# Swapping residues in an antibody Fv against a Bacteroidota cytochrome c

The target, cytochrome c from Bacteroidota (possibly one domain of it): MISACQKNESTTKTPFTNAAVKSIFDSKCASCHAASGSSSGEWFYDPTDYNTSIKNSIHDIYETVYVKKSMPQGTSLSASDLQAFKSWYDAGYPSN

The starting antibody Fv: VH: QVQLVQSGAEVKKPGASVKVSCKASGYGVAYLNTHWVRQAPGQGLEWIGKINPFSGSTHFNQKFEDRATLTVDRSTSTVYMELSSLRSEDTAVYYCAKSKFGKLRYWGQGTTVTVSS VL: DIQMTQSPSSLSASVGDRVTITCRTSGNVDDRLAWYQQKPGKAPKLLIYNAKYLVDAVPSRFSGSGSGTDYTLTISSLQPEDFATYYCQHYINLPFTFGGGTKVEIK

This is the structural model for those sequences.
């Protein structure tokens, strides 16, 4: 191991690929929260870096999407999408 | 790793202006809204305003709206706060901070601005 | 503007004591409330967000509770390193405002 080291963990991005919810994020979040989006300043969606983008903000995402239902603005998630999102969150919000 | 590095301390006379810089490093952080908060000696925290670093859109606490200007240099990931018509009560430590969902997650080290005759 | 009334303004307590700090808001902030710790000469540090979630690496002796207009920060067993000033902040709308602060002194 290279304890000097820890370099492998700190330099490797984990992509966000979870089959149950990735399409929800892409269809409902990305237009406003990706690099060119008008709301990227509130939260920046980057599915190439799960830890920084999703995991670091997961409780805020959950609160706005499921609990308060204040996001996404101007539209709503279907009952089945909300259930998929909730189930994914409760399972520990895995990246894949 | 996220870092916000602010410009150094300033000493100004009443009536002058001060411009404080806040440079962000760390991918993704440059996109986040930048806020400015000040703290007078022995006092609490006071929110000045914010800027969206992509659109340049700003919002200010109404107390500062006529004297504060926020700008961004996107090529250097640097936000600037300018406060004009300085008075002695503007003596404070000025912080920049990056927010996520409104709460101020990442803070600069602070810039002391002293306004005295 | 939403006004934040924080109490007490200062307190002294012994190591091991349970400490509570309250934040009352002039309008409903709907759990969009953060708590910060500030040590002398340092920038504030976010401890708790959305009223109840601890930031990673914040000791579990810190907790947040409340709803609507009444919020509480609790330190379950005060430690010497908890000497600091604590601020609440709402972020439901602009302008953001902070409570006046609570200075915690260790006896």
């Amino acid at each position: 191991m290279i304890s000097a080291c820890q370099k492998n963990e700190s330099t490797t991005k984990t992509p966000f690929t979870n089959a149950a919810v990735k399409s929800i994020f892409d269809s409902k979040c990305a237009s406003c929260h990706a690099a060119s989006g008008s709301s990227s300043g509130e939260w920046f969606y980057d599915p190439t870096d799960y830890n920084t983008s999703i995991k670091n903000s997961i409780h805020d995402i959950y609160e706005t999407v499921y609990v308060k239902k204040s996001m996404p603005q101007g539209t709503s998630l279907s009952a089945s999408d909300l259930q998929a999102f909730k189930s994914w969150y409760d399972a520990g919000y895995p990246s894949n | 790793q996220v870092q916000l590095v602010q410009s150094g301390a300033e000493v100004k006379k009443p009536g002058a202006s001060v411009k404080v810089s806040c440079k962000a490093s760390g991918y993704g952080v440059a996109y986040l809204n930048t806020h400015w908060v000040r703290q007078a000696p022995g006092q609490g925290l006071e929110w000045i305003g914010k800027i969206n670093p992509f659109s340049g859109s700003t919002h200010f606490n109404q107390k500062f709206e006529d004297r504060a200007t926020l700008t961004v240099d996107r090529s250097t990931s640097t936000v600037y706060m300018e406060l004009s018509s300085l008075r002695s009560e503007d003596t404070a430590v000025y912080y920049c901070a990056k927010s996520k969902f409104g709460k101020l997650r990442y803070w600069g080290q602070g810039t002391t601005v002293t306004v005295s005759s | 503007d939403i006004q934040m009334t924080q109490s007490p303004s200062s307190l002294s307590a012994s190591v091991g004591d349970r400490v509570t700090i309250t934040c009352r808001t002039s309008g409903n902030v709907d759990d969009r409330l953060a708590w910060y710790q500030q040590k002398p000469g340092k920038a504030p540090k976010l401890l708790i967000y959305n009223a109840k979630y601890l930031v990673d690496a914040v000791p579990s002796r810190f907790s947040g509770s409340g709803s609507g207009t009444d919020y509480t920060l609790t330190i379950s067993s005060l430690q010497p390193e908890d000497f600091a000033t604590y601020y609440c902040q709402h972020y439901i709308n602009l302008p953001f405002t902070f409570g006046g602060g609570t200075k915690v002194e260790i006896k």

The site is largely helical. It includes a stretch from S40 to F44, ending in the loop residues W43 and F44, and a polar surface from T52 to K68 that carries the acidic D60 and E63. At the start, the heavy-chain CDR-H1 lies along the first stretch, the light chain faces H59 through K68, and CDR-H3 reaches both.

All structures and binding outcomes here are computed predictions, not measurements. Residues are numbered sequentially along each chain, and those without a heavy-chain or light-chain label belong to the target. Each round is compared with the working design, the best one so far.

## Round 1: heavy-chain Y27I and N33H

Together, these CDR-H1 swaps score about level with the starting design. Heavy-chain Y27 rests against F44 and D46, whereas isoleucine makes no lasting contact. Histidine at heavy-chain 33 keeps the backbone hydrogen bond to G41 but trades a hydrogen bond to E42 for packing. Heavy-chain K50 also loses its salt bridge to E42. The contacts do not explain why these losses cost so little, and neither swap is kept.

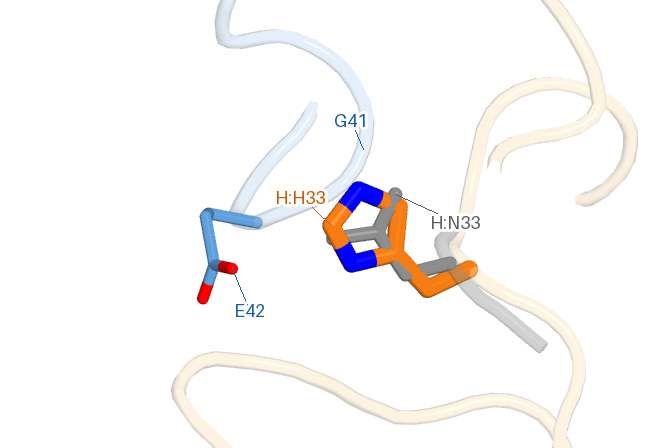
Heavy-chain N33H beside G41 and E42, with the old side chain gray, the new one orange and target residues blue. Throughout, dashed lines are the polar contacts of just the one model drawn; the text counts only contacts that most of the models share.

## Round 2: heavy-chain V29F

This swap is predicted to boost binding and enters the working design. The valine, in CDR-H1, has no consistent contact with the target, and phenylalanine only grazes T52. So light a touch hardly explains the gain, though the larger ring may help support the loop.

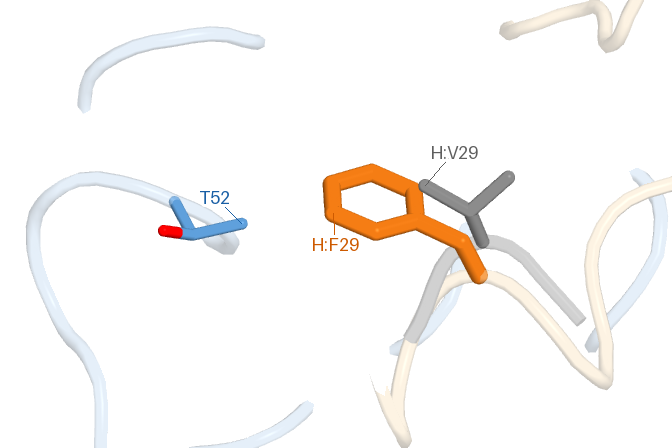
Heavy-chain V29F near T52.

## Round 3: heavy-chain F54N

Predicted binding is essentially unchanged, so phenylalanine stays. In CDR-H2, a ring lying against S36 gives way to an amide that hydrogen-bonds to S40, while light-chain Y53 loses its hydrogen bond to E63. Small polar target residues can plausibly accommodate either side chain.

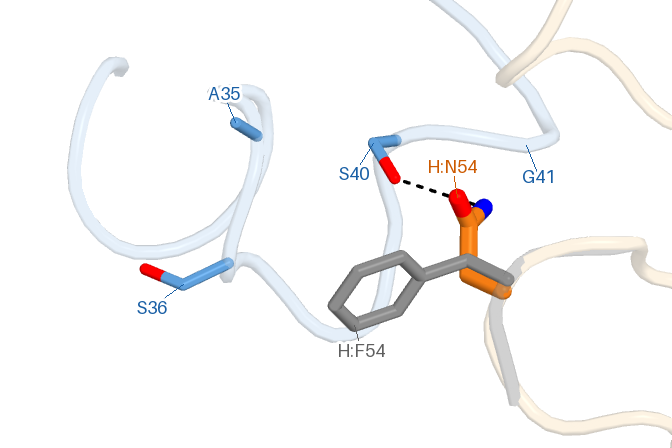
Heavy-chain F54N with A35, S36, S40 and G41.

## Round 4: heavy-chain N33G

The glycine variant scores below the working design and is dropped. The backbone hydrogen bond to G41 survives, but the packing against G41 and the hydrogen bond to E42 disappear. Histidine retained that packing, which suggests that having a side chain here matters. Glycine may also loosen the loop.

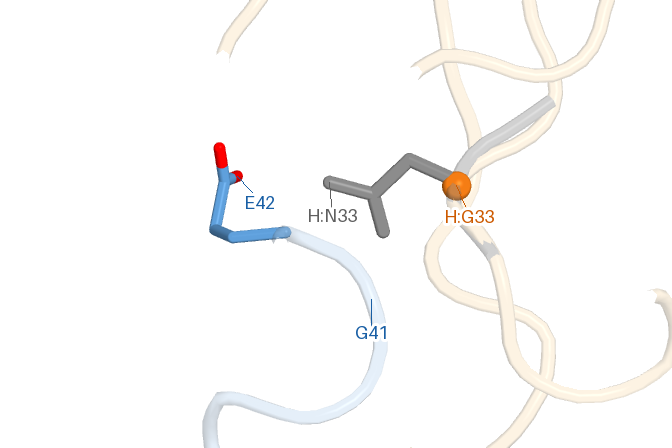
Heavy-chain N33G next to G41 and E42.

## Round 5: light-chain Y53E

This CDR-L2 swap is predicted to diminish binding, and tyrosine remains. Its ring lies across H59 and E63, and it hydrogen-bonds to E63. Glutamate holds neither residue, probably because it lacks the flat surface and brings negative charge to an acidic patch. Farther away, heavy-chain Y27 loses contact with F44, and heavy-chain R105 its hydrogen bond to the N56 backbone.

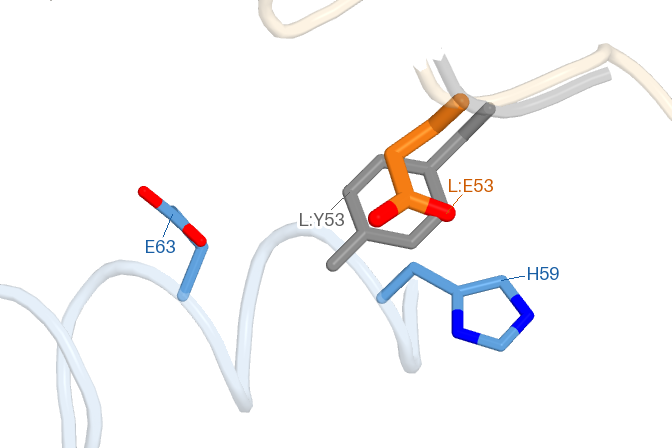
Light-chain Y53E facing H59 and E63.

## Round 6: heavy-chain N33D

Aspartate ties with the working design and is not adopted. It preserves the backbone bond and packing at G41, although a like charge near E42 replaces the hydrogen bond. Read alongside histidine and glycine, this suggests that covering G41 counts for more than bonding to E42.

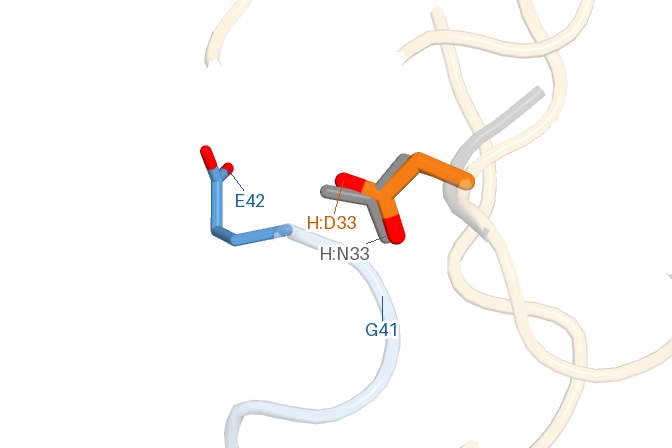
Heavy-chain N33D alongside G41 and E42.

## Round 7: heavy-chain G28F and F101Y

The pair is inferior by the score, and both swaps are discarded. Where heavy-chain G28 only brushes F44, phenylalanine meets F44, T52 and S53. In CDR-H3, tyrosine at heavy-chain 101 retains the backbone bond to E42 and the packing on W43 and D60, and adds T64. Heavy-chain R105 loses its bond to N56.

More contact is thus no guarantee of a better prediction. Losing a flexible glycine or burying a hydroxyl could be costly, but the two effects cannot be separated here.

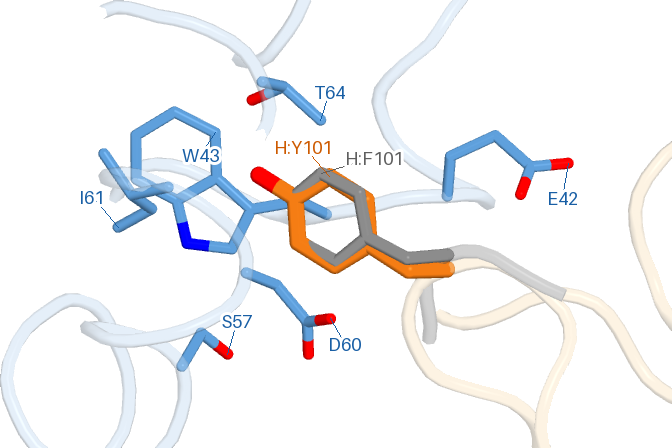
Heavy-chain F101Y among E42, W43, S57, D60, I61 and T64.

## Round 8: heavy-chain F101T

Made alone, this swap is predicted to diminish binding sharply and is rejected. The complex can no longer be modelled with confidence, so threonine's contacts are unknown. Phenylalanine spans W43 and D60 while its backbone bonds to E42. It likely anchors the two parts of the site, a gap too wide for a small polar side chain.

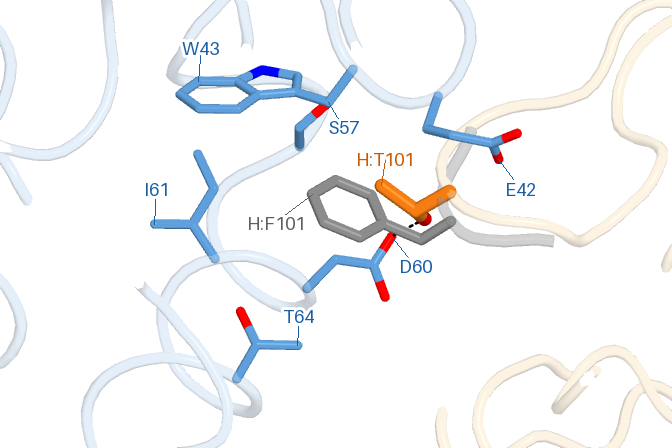
Heavy-chain F101T with E42, W43, S57, D60, I61 and T64.

## Round 9: heavy-chain L32Q

Glutamine scores below leucine, which stays. The leucine, in CDR-H1, lightly touches the whole stretch from S40 to F44, while glutamine only skims G41. The contacts of heavy-chain Y27 with F44 and heavy-chain R105 with the N56 backbone also go. A nonpolar side chain probably sits better beside the aromatic W43 and F44.

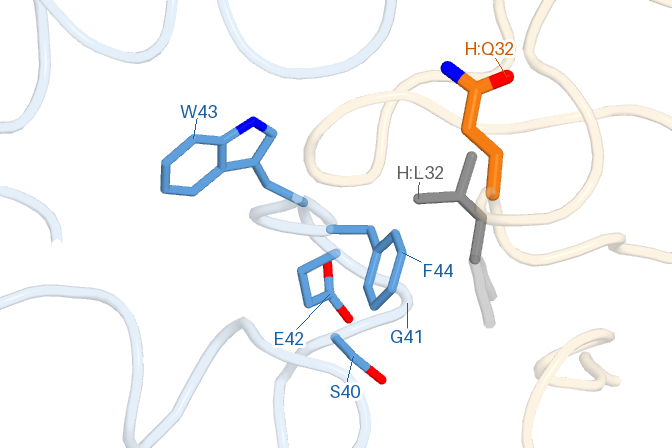
Heavy-chain L32Q along the stretch from S40 to F44.

## Round 10: heavy-chain F54H

Histidine makes no clear difference to the score and is set aside. Packing against S36 becomes glancing contact with A35, S36, G37 and S40, and heavy-chain R105 loses its bond to N56. This position appears to tolerate a smaller, more polar ring.

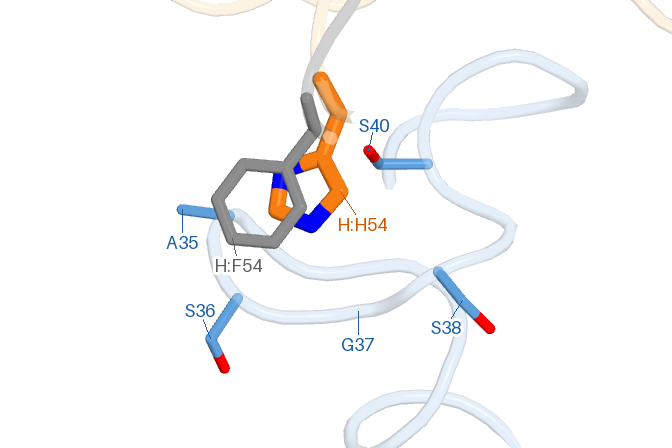
Heavy-chain F54H near A35, S36, G37, S38 and S40.

## Round 11: heavy-chain F54Y

With tyrosine, the design scores on a par with the working design, which is retained. The ring still lies against S36 and adds a hydrogen bond to its backbone. If this spot is exposed, the new bond may merely replace one to water.

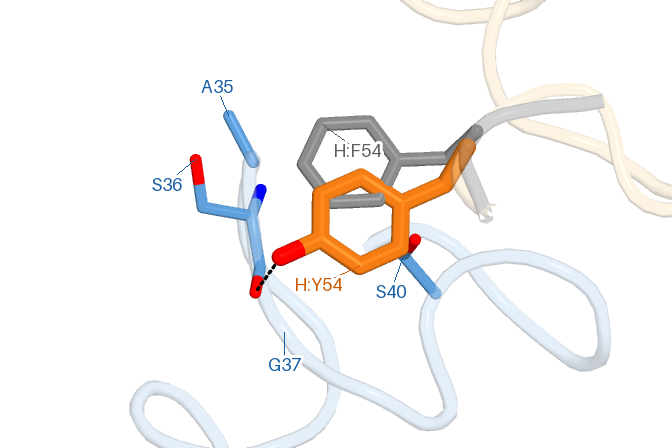
Heavy-chain F54Y beside A35, S36, G37 and S40.

## Round 12: heavy-chain K100T

This CDR-H3 swap is superior by the score and is carried forward. Lysine hydrogen-bonds to S57 and the T52 backbone, whereas threonine has only faint contact with E42 and S57. The gains appear nearby: heavy-chain F101 now packs against S57 and I61, and heavy-chain L32 against F44. Removing a long, charged side chain may let these hydrophobic neighbours settle closer.

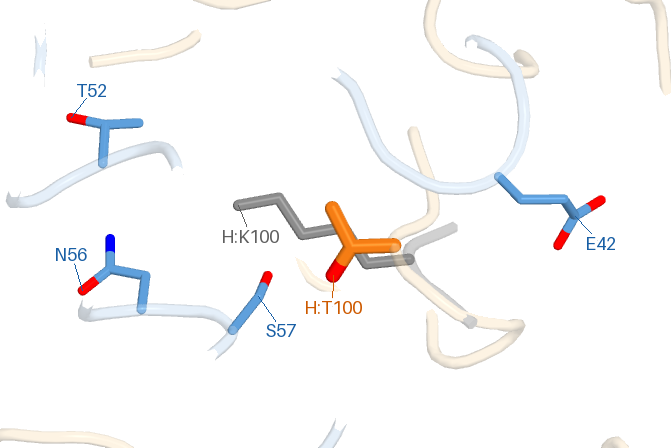
Heavy-chain K100T with E42, T52, N56 and S57.

## Round 13: heavy-chain R105Y

The swap leaves predicted binding about where it is, and arginine stays. Both side chains, in CDR-H3, pack against N56, but tyrosine lacks arginine's hydrogen bond to its backbone. New bonds from heavy-chain T100 to S57 and light-chain Y49 to the H59 backbone may offset that loss.

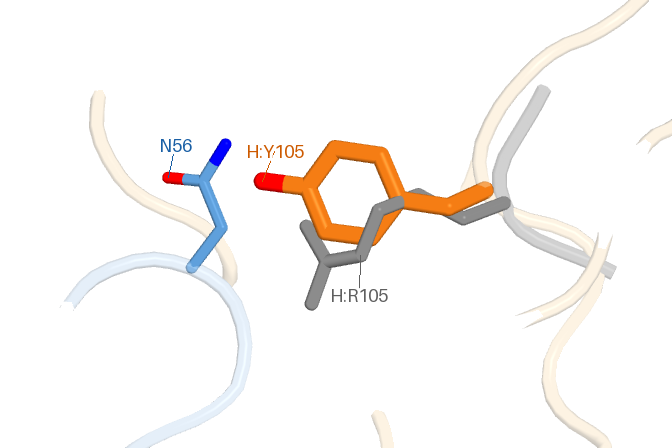
Heavy-chain R105Y against N56.

## Round 14: heavy-chain T100P and light-chain N50R

Combined, these swaps are predicted to boost binding, and both join the working design. Proline, like threonine, touches the target only lightly, though it may stiffen CDR-H3. In CDR-L2, asparagine just reaches E63, while arginine packs against it and forms a salt bridge with D60, a natural match for this acidic patch.

Around them, heavy-chain K103 gains a hydrogen bond to S57 and heavy-chain Y106 one to N56, while heavy-chain R105 loses its bond and packing at N56. This round cannot divide the credit between the swaps.

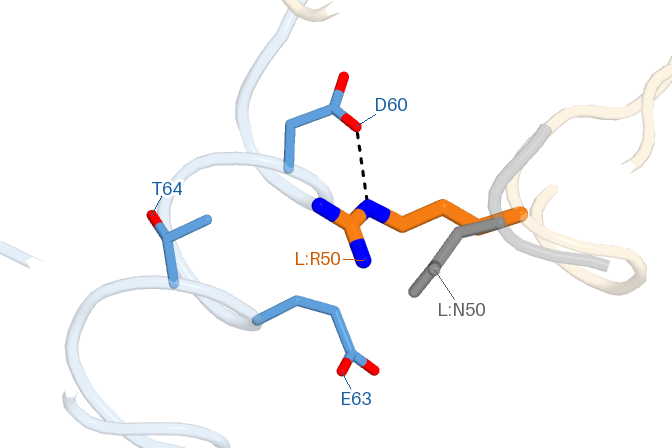
Light-chain N50R facing D60, E63 and T64.

## Round 15: heavy-chain R105Y

On the updated background, this swap scores above the working design and is kept. Arginine now makes only marginal contact with N56, whereas tyrosine both packs against it and hydrogen-bonds to it. The likely difference from round 13 is that arginine has no bond left to give up, and tyrosine makes one. A neutral swap can be worth revisiting once its neighbours change.

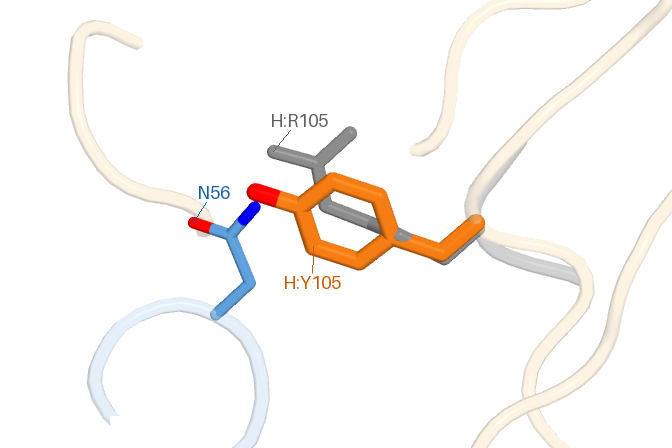
Heavy-chain R105Y beside N56.

## Round 16: light-chain R50S

Serine is inferior by the score, so arginine remains. Arginine lies against D60 and E63 and salt-bridges D60, despite the like charge of K68 nearby. Serine offers just a hydrogen bond to D60. Heavy-chain V2 also loses contact with T52, and the return of heavy-chain L32 to F44 and heavy-chain K50 to E42 does not compensate. Arginine's reach and charge both seem useful here.

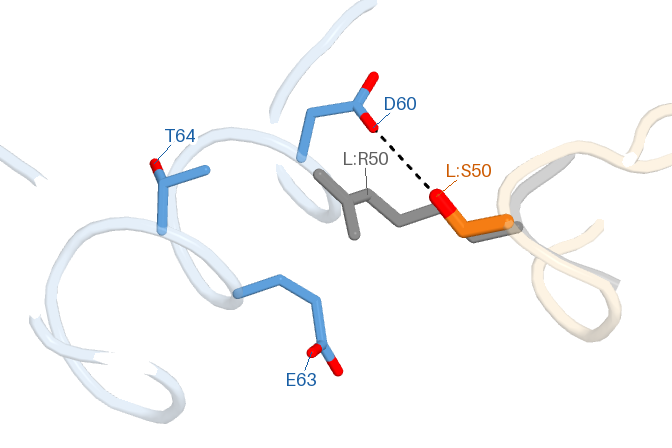
Light-chain R50S with D60, E63 and T64.

## Round 17: heavy-chain F54N and L104M

These swaps together score much the same as the working design, and neither is taken up. At heavy-chain 54, old and new side chains alike only graze S40. At heavy-chain 104 in CDR-H3, neither leucine nor methionine engages the target consistently, so the interface has little to gain or lose.

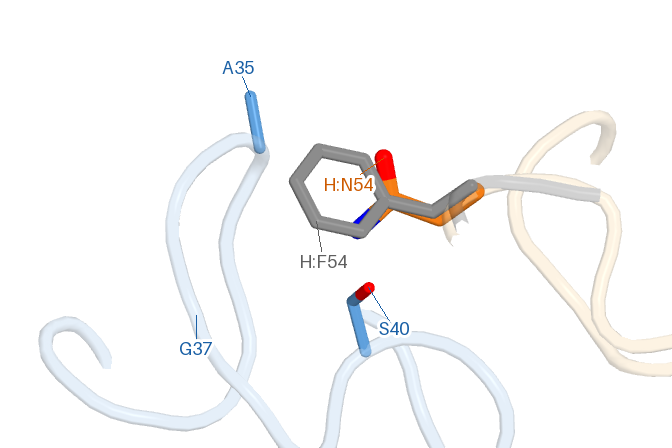
Heavy-chain F54N near A35, G37 and S40.

## The final design

The best design comes from round 15 and carries heavy-chain V29F, K100P and R105Y with light-chain N50R. It scores far above the start, and its interface is predicted with confidence.

Its sequence: VH: QVQLVQSGAEVKKPGASVKVSCKASGYGFAYLNTHWVRQAPGQGLEWIGKINPFSGSTHFNQKFEDRATLTVDRSTSTVYMELSSLRSEDTAVYYCAKSPFGKLYYWGQGTTVTVSS VL: DIQMTQSPSSLSASVGDRVTITCRTSGNVDDRLAWYQQKPGKAPKLLIYRAKYLVDAVPSRFSGSGSGTDYTLTISSLQPEDFATYYCQHYINLPFTFGGGTKVEIK

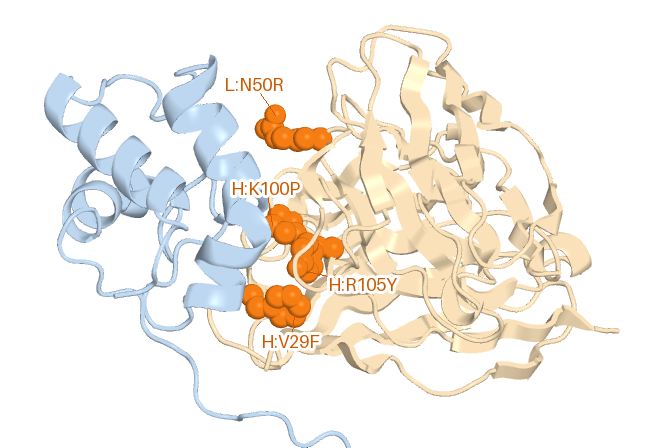
The final complex, with the target pale blue, the antibody pale orange and side chains that differ from the start as orange spheres.

## What this target wants from a binder

The predictions favor phenylalanine at heavy-chain 101, packed against W43, S57, D60 and I61, with its backbone bonded to E42. Beside it, they favor a compact, uncharged residue at heavy-chain 100. In CDR-H1, they prefer leucine at heavy-chain 32 by W43, a side chain at heavy-chain 33 that covers G41, and phenylalanine at heavy-chain 29, whose role is unclear.

On the polar surface, the favored design meets D60 with positive charge from heavy-chain K103 and light-chain R50. Tyrosines do much of the rest: light-chain Y49 and Y53 cover H59, D60 and E63, while heavy-chain Y105 and Y106 hydrogen-bond to N56. The benefit of heavy-chain Y105 appears only after heavy-chain P100 and light-chain R50 are in place. Heavy-chain 54 accepts every residue tried, with no predicted gain.

The predictions argue most strongly against threonine at heavy-chain 101. They also disfavor glutamine at heavy-chain 32, glycine at heavy-chain 33, serine at light-chain 50, glutamate at light-chain 53 near E63, and the combined bulk of heavy-chain G28F and F101Y.